User: The target is a YopX protein domain-containing protein from Clostridia: MFCLKGYNQMLKKWIEMKILDDGTVLVDDWEHIEEGSIKRYTEQMDMEKKMLWEDDQIVDMQTGKCMIIRFGEYETYCVEEEQIMKNVGFYLETRTGENLPLGNLSGYAKKLEEPIW

The starting binder is a nanobody: QVQLVETGGGLVQAGGSLRLSCAASGRTSSIYAIAWFRQAPGTEREFVALIKRGGSTEYADSVKGRFVISRDNDKNMAYLQMNSLKSEDTAIYYCGATSEFILYGLEKESTYKYWGQGTQVTVSS

The predicted pose of the binder on its target:
Amino acid sequence: MFCLKGYNQMLKKWIEMKILDDGTVLVDDWEHIEEGSIKRYTEQMDMEKKMLWEDDQIVDMQTGKCMIIRFGEYETYCVEEEQIMKNVGFYLETRTGENLPLGNLSGYAKKLEEPIW
Amino acid sequence: QVQLVETGGGLVQAGGSLRLSCAASGRTSSIYAIAWFRQAPGTEREFVALIKRGGSTEYADSVKGRFVISRDNDKNMAYLQMNSLKSEDTAIYYCGATSEFILYGLEKESTYKYWGQGTQVTVSS
Repeated sequence: MFCLKGYNQMLKKWIEMKILDDGTVLVDDWEHIEEGSIKRYTEQMDMEKKMLWEDDQIVDMQTGKCMIIRFGEYETYCVEEEQIMKNVGFYLETRTGENLPLGNLSGYAKKLEEPIW
Repeated sequence: QVQLVETGGGLVQAGGSLRLSCAASGRTSSIYAIAWFRQAPGTEREFVALIKRGGSTEYADSVKGRFVISRDNDKNMAYLQMNSLKSEDTAIYYCGATSEFILYGLEKESTYKYWGQGTQVTVSS
């Protein structure tokens, strides 16, 4: 069972929901949930114990680099195999378009309260 | 509770067109997604097309570019426009619906709780 959040248009606020392994979302009054608003929980928190969700913006506190948490198909280059590897899951999108693995976010990330991009 | 009734099946020449209709009644405002499946003799029901409450659609690869699913919420109807029909399209076509919010798995037969009786489509050479 995994966690999602979605925007409830009647309540005008985000609500948390659970999803079963078969894709069913456990929610009352699904008619009010904006379908395009659904975000996946990374199952991680930032350095300040804030939950981190798909599309959250973070800053790497060691480098100052700002990134966006994404979910989907992404490519990484494997130096040892000298080839591009395809992956599916959470990743970090940089402003230059480079995609990075998530890693342990609580060790370096701080959630941006006002999104930059 | 939702009831579904398919209409529009029949005999059609290869290369021809046919439009299937799925009429929904009962608690139709709770319908999240409507899909068409088909079943030829000796096979399992196979996914054809689906449409969600927001209008987004998905199609099986075998029908992309030839079939168009649509819905008319005012009439509680869903339609499957089938063009460029082939003999392989011969099957009983079933309309299915779900009232649950489903993030993935809408192409699976088991996702749909409500079903119509089916309508036969036969494509002759």

Where do they meet?

Expert: The site includes the target's Leu4, the loop from Ile19 to Val27, helical Trp30, Glu31 and Glu35, and Ile38 and Arg40. The nanobody's CDR3 runs along that loop, while CDR1 and CDR2 face the helical residues. Numbering is sequential along each chain. All structures and binding effects here are computed, not measured.

User: What does G54S/S99P/F101L do to the nanobody?

Expert: The modelled interaction gets stronger. In CDR2, Ser54 adds a hydrogen bond to the target's Glu35. In CDR3, Pro99 keeps the backbone bond to target Trp30, and Leu101 keeps the one to Val25, though it loses phenylalanine's contacts with Val27 and Ile33. The new bond may explain the gain, but no mutation is isolated. This candidate becomes the baseline.

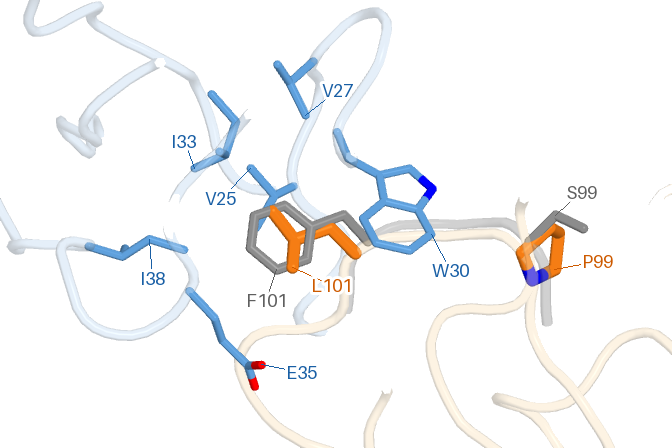
F101L and S99P near target Val25 and Trp30, with old side chains gray, new ones orange and target residues blue. Dashes in these pictures mark polar contacts in a single prediction; some don't hold up in repeat predictions, and the text doesn't count them.

User: And L101Y/L103I?

Expert: Computed binding drops sharply, with no reliable placement of the nanobody. Baseline Leu101 rests against target Val25, Trp30 and Ile38, and Leu103 against Leu4 and Ile19. Both also form backbone bonds to the target, which reshaping these side chains might disturb.

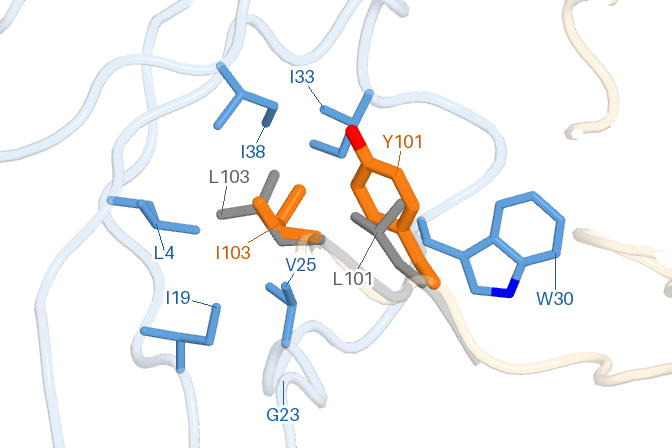
L101Y and L103I near target Leu4, Ile19, Val25 and Trp30.

User: What about Y32F/Y104D?

Expert: The pair is expected to hurt badly, and the pose becomes uncertain. Phenylalanine lacks the hydroxyl that lets CDR1's Tyr32 bond to target Glu35. CDR3's Tyr104 lies along the target loop, bonding to the backbone of Leu20 and Asp21, so aspartate would put negative charge near Asp21 and Asp22.

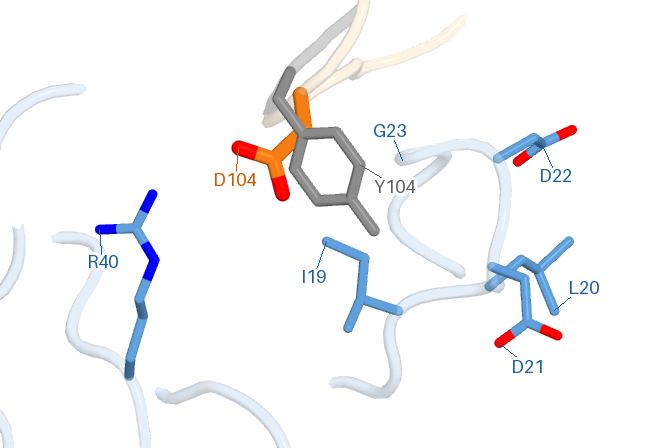
Y104D beside target Ile19 through Gly23.

User: S54M/Y104L?

Expert: The modelled interaction gets much weaker, with no dependable pose. Methionine gives up Ser54's hydroxyl for bonding to target Glu35, and leucine's side chain cannot hydrogen-bond to the target loop as tyrosine's can.

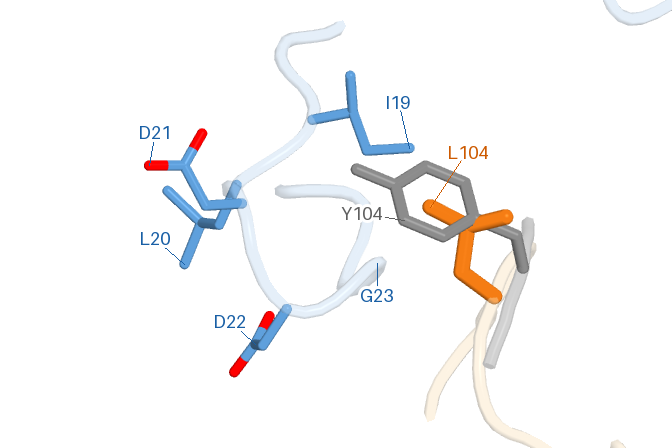
Y104L with target Ile19, Leu20 and Asp21.

User: Suppose the pair is R53S/Y104L.

Expert: That is computed to be strongly unfavorable, and the complex is poorly defined. Serine probably cannot match the reach of CDR2's Arg53 across target Trp30 and Glu31. Losing Tyr104 is the common thread with the last two candidates.

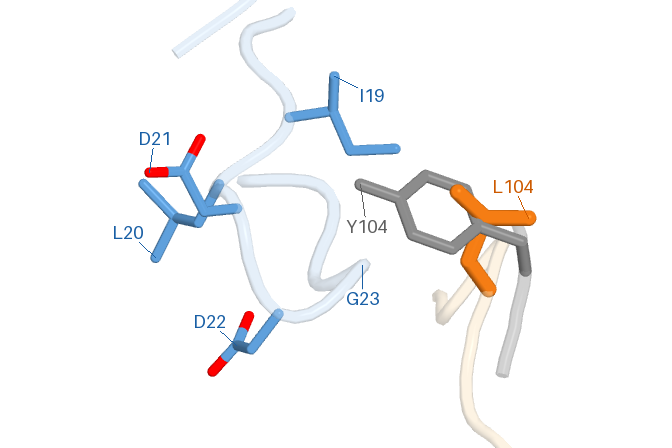
Y104L alongside target Ile19 through Gly23.

User: How does R53K/L101V/Y104G fare?

Expert: Computed binding goes far down, without a trustworthy pose. Lysine preserves the charge at 53, but valine shortens the reach toward target Trp30 and Ile38, and glycine removes Tyr104's side chain altogether. The baseline stays.

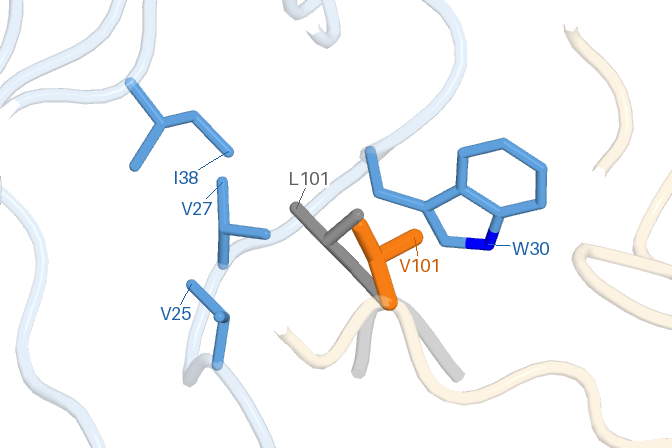
L101V laid onto the baseline pose, near target Val25, Trp30 and Ile38.

User: What happens with P99K/L103W?

Expert: Computed binding goes up, making this the baseline. Trp103 keeps leucine's contacts with target Leu4, Ile19 and Gly23 and extends to Ile38 and Arg40, so its broad ring plausibly covers this largely hydrophobic patch better. Lys99 retains the backbone bond to Trp30, and its share of the gain is unknown. Nearby, Leu101 trades Ile38 for Val27, and Tyr104 stops packing against Asp21.

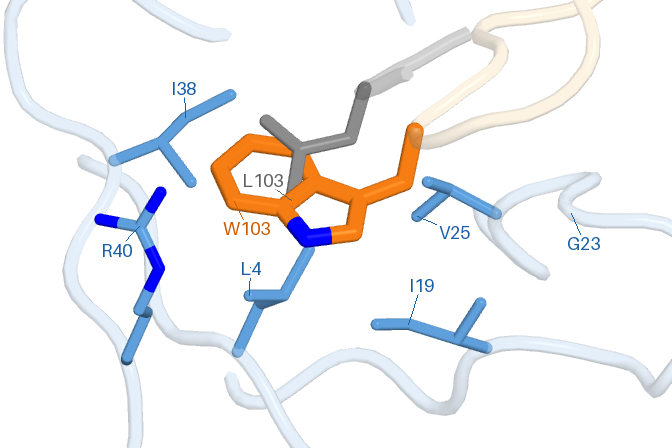
L103W among target Leu4, Ile19, Ile38 and Arg40.

User: And I31F/W103S?

Expert: These are expected to hurt severely, and no convincing pose emerges. CDR1's Ile31 only grazes target Trp30, so the likelier cause is small, polar serine leaving the patch under Trp103 uncovered.

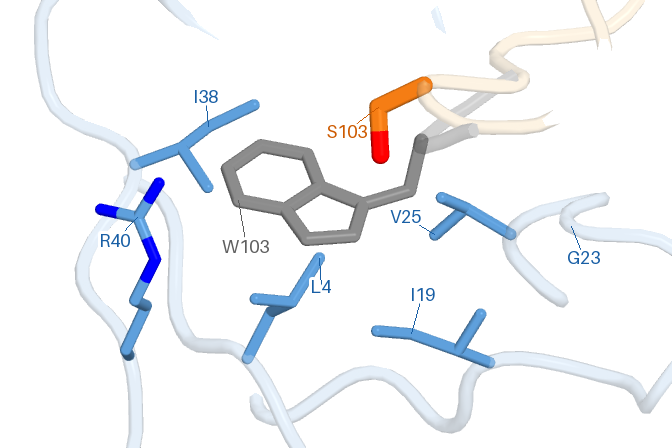
W103S laid onto the baseline pose, near target Leu4, Ile19 and Ile38.

User: What of Y32R/S54Y/L101T?

Expert: The modelled interaction weakens greatly, and the placement is unreliable. Binder Tyr32 and Ser54 both bond to target Glu35, and their replacements may not fit there. Threonine also brings a hydroxyl to the nonpolar surface of Val25, Val27 and Trp30.

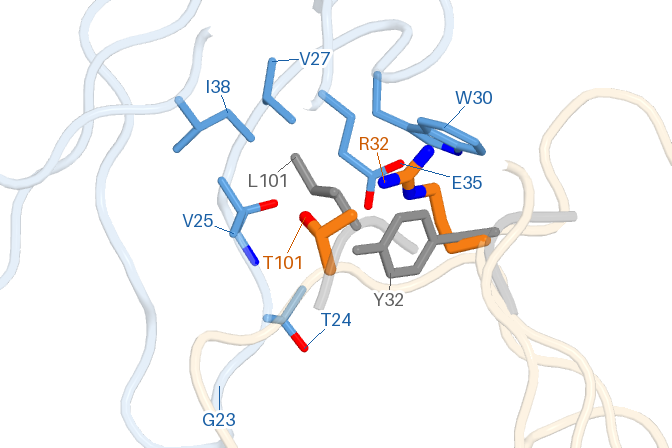
L101T and Y32R laid onto the baseline pose, near target Val25, Trp30 and Glu35.

User: Y32R/S54R/W103L?

Expert: This is computed to be highly unfavorable, with no settled pose. Arginines might seem to suit target Glu35, but they replace existing hydrogen-bond partners and could crowd each other. Leu103 holds a pose in earlier baselines, so it probably isn't the whole explanation.

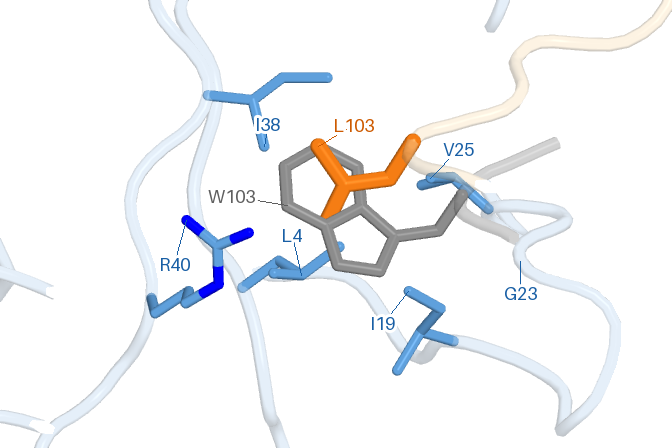
W103L near target Leu4, Ile19, Ile38 and Arg40.

User: How about I31V/S54T/L101M?

Expert: The modelled interaction strengthens, and these mutations carry forward. Thr54 keeps the hydrogen bond to target Glu35 and now packs against it too, while Tyr32 loses contact with that residue. Flexible Met101 reaches Ile38 as well as Val25, Val27 and Trp30. Val31 still just brushes Trp30, so the added packing at 54 and 101 is the likelier source.

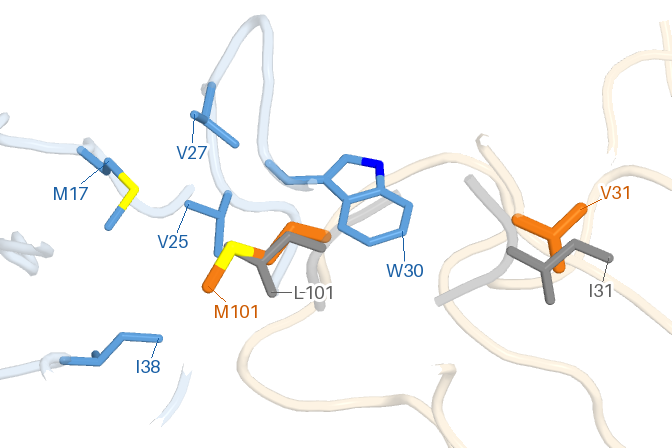
L101M and I31V near target Val25, Val27, Trp30 and Ile38.

User: What does S29V/I102Q do?

Expert: Computed binding falls steeply, leaving the pose in doubt. CDR1's Ser29 hardly meets target Glu31, whereas Ile102 rests on Thr24, between the binder residues that bond to the loop's backbone. Glutamine might support that stretch less well.

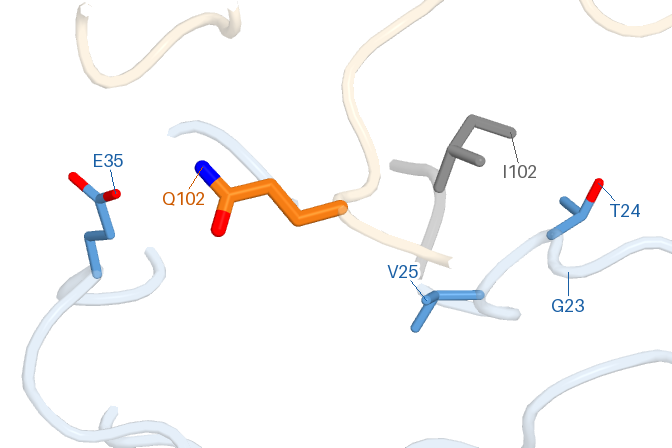
I102Q laid onto the baseline pose, beside target Gly23, Thr24 and Val25.

User: And K99T/M101V/W103L?

Expert: The set is expected to hurt considerably, and the nanobody has no clear position. Lys99 bonds to target Trp30 through its backbone, which threonine could also do. Shrinking both Met101 and Trp103 probably matters more, since together they cover the hydrophobic surface around Ile38.

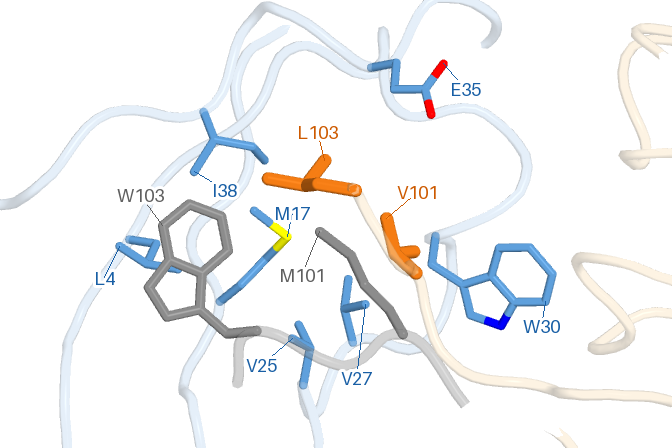
M101V and W103L near target Leu4, Val25, Trp30 and Ile38.

User: V31R/I102N?

Expert: The modelled interaction becomes far weaker, with no credible pose. Arginine adds bulk and charge where Val31 skims target Trp30, and asparagine replaces Ile102's nonpolar contact with Thr24. Either could be responsible.

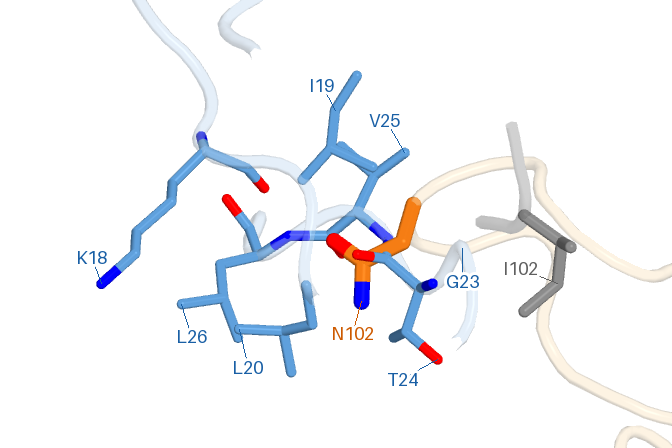
I102N laid onto the baseline pose, near target Gly23, Thr24 and Val25.

User: What about S30T/V31M/M101I?

Expert: Computed binding goes down a long way, and the pose is unresolved. Binder Ser30 and Val31 make only glancing contact around target Trp30. Isoleucine, like the valine and threonine tried at 101, branches close to the backbone, which may fit poorly beside Val25.

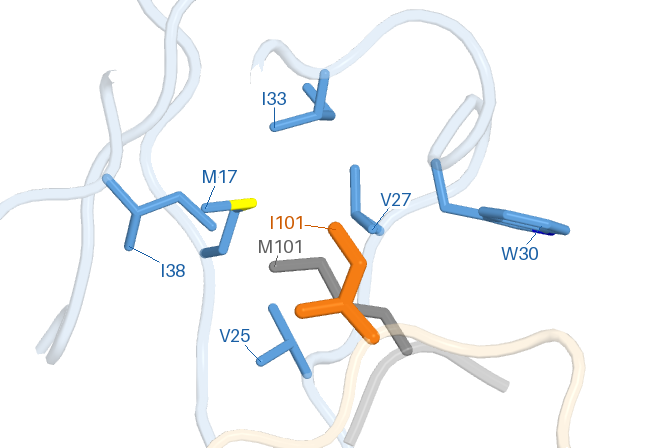
M101I among target Val25, Val27, Trp30 and Ile38.

User: S29A/E100K?

Expert: Computed binding is essentially unchanged, so the baseline stays. Ala29 lightly brushes target Trp30 and Glu31, and Lys100 leans on Thr24 just as glutamate does. That suggests charge matters little at this CDR3 position.

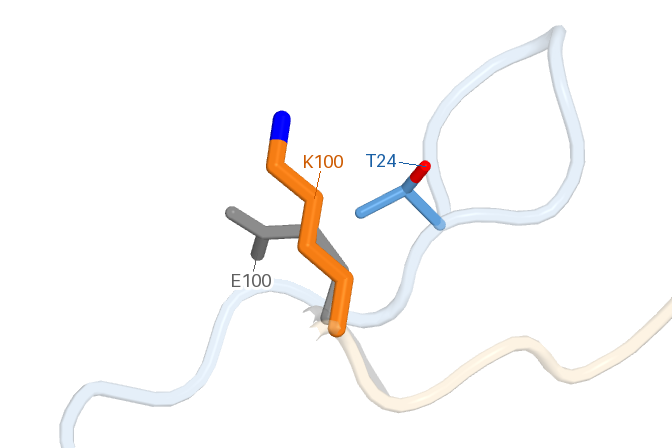
E100K beside target Thr24.

User: How does V31I/M101Y/I102R come out?

Expert: It is computed to be unfavorable. Arg102 gains a salt bridge and a hydrogen bond with target Asp22, and Tyr104 packs against Asp21 again. However, binder positions 100 and 102 both leave Thr24, and Tyr101 misses Ile38, while Ile31 still only grazes Trp30. The lost packing may outweigh the new polar contacts.

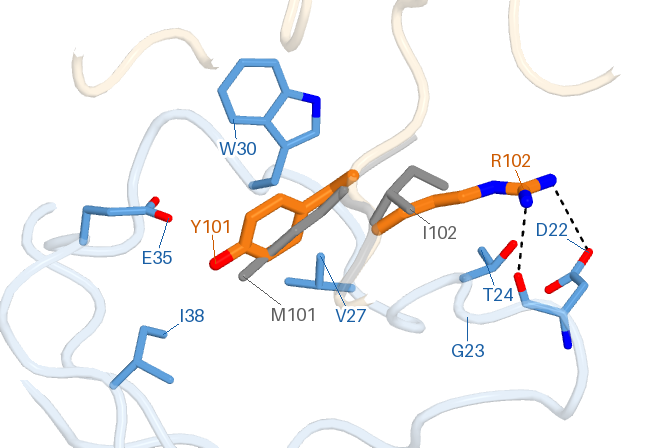
M101Y and I102R near target Asp22, Thr24, Trp30 and Ile38.

User: And Y32E/T54H/W103F?

Expert: The modelled interaction gets much weaker. Phe103 touches the same target residues as tryptophan, Glu32 still meets Trp30, and Glu100 gains a bond to Thr24. But His54 loses the hydrogen bond to Glu35, and Tyr104 loses its bond to Leu20. Those losses, along with added negative charge near the target's acidic residues, may explain the drop.

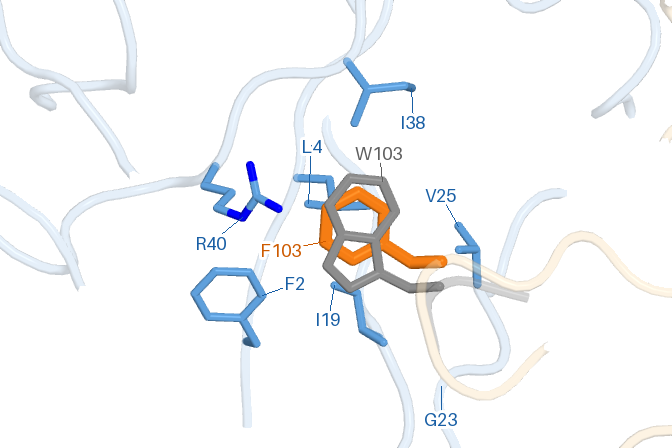
W103F among target Leu4, Ile19, Ile38 and Arg40.

User: Which design is best overall?

Expert: The baseline carrying I31V/G54T/S99K/F101M/L103W relative to the start: QVQLVETGGGLVQAGGSLRLSCAASGRTSSVYAIAWFRQAPGTEREFVALIKRTGSTEYADSVKGRFVISRDNDKNMAYLQMNSLKSEDTAIYYCGATKEMIWYGLEKESTYKYWGQGTQVTVSS

Its computed binding is far stronger than the starting nanobody's, though the predicted interface is only moderately confident.

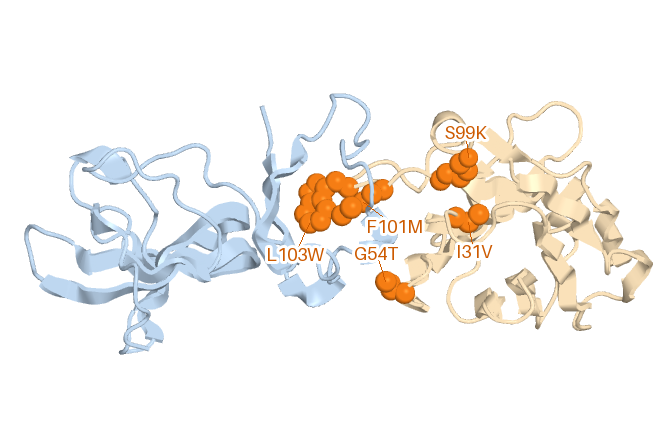
The final complex, with the target pale blue, the binder pale orange and side chains that differ from the start as orange spheres.

User: What does this target want from a binder?

Expert: The predictions favor a CDR3 that bonds through its backbone to target Gly23, Val25 and Trp30 while covering the neighboring hydrophobic surface. That suggests flexible, nonpolar methionine at binder position 101, isoleucine at 102 against Thr24, broad tryptophan at 103, and tyrosine at 104 to bond with the loop backbone. Outside CDR3, they favor a small hydroxyl side chain at 54 for Glu35, and keeping Tyr32 and Arg53 against Trp30. Positions 99 and 100 appear more tolerant.

Candidates with valine, threonine or isoleucine at 101, polar residues at 102, smaller residues in place of Trp103, bulky ones at 54, or any tested replacement of Tyr32 or Tyr104 all have weaker predicted binding. Those changes are the ones to avoid, bearing in mind that each appears only alongside other mutations.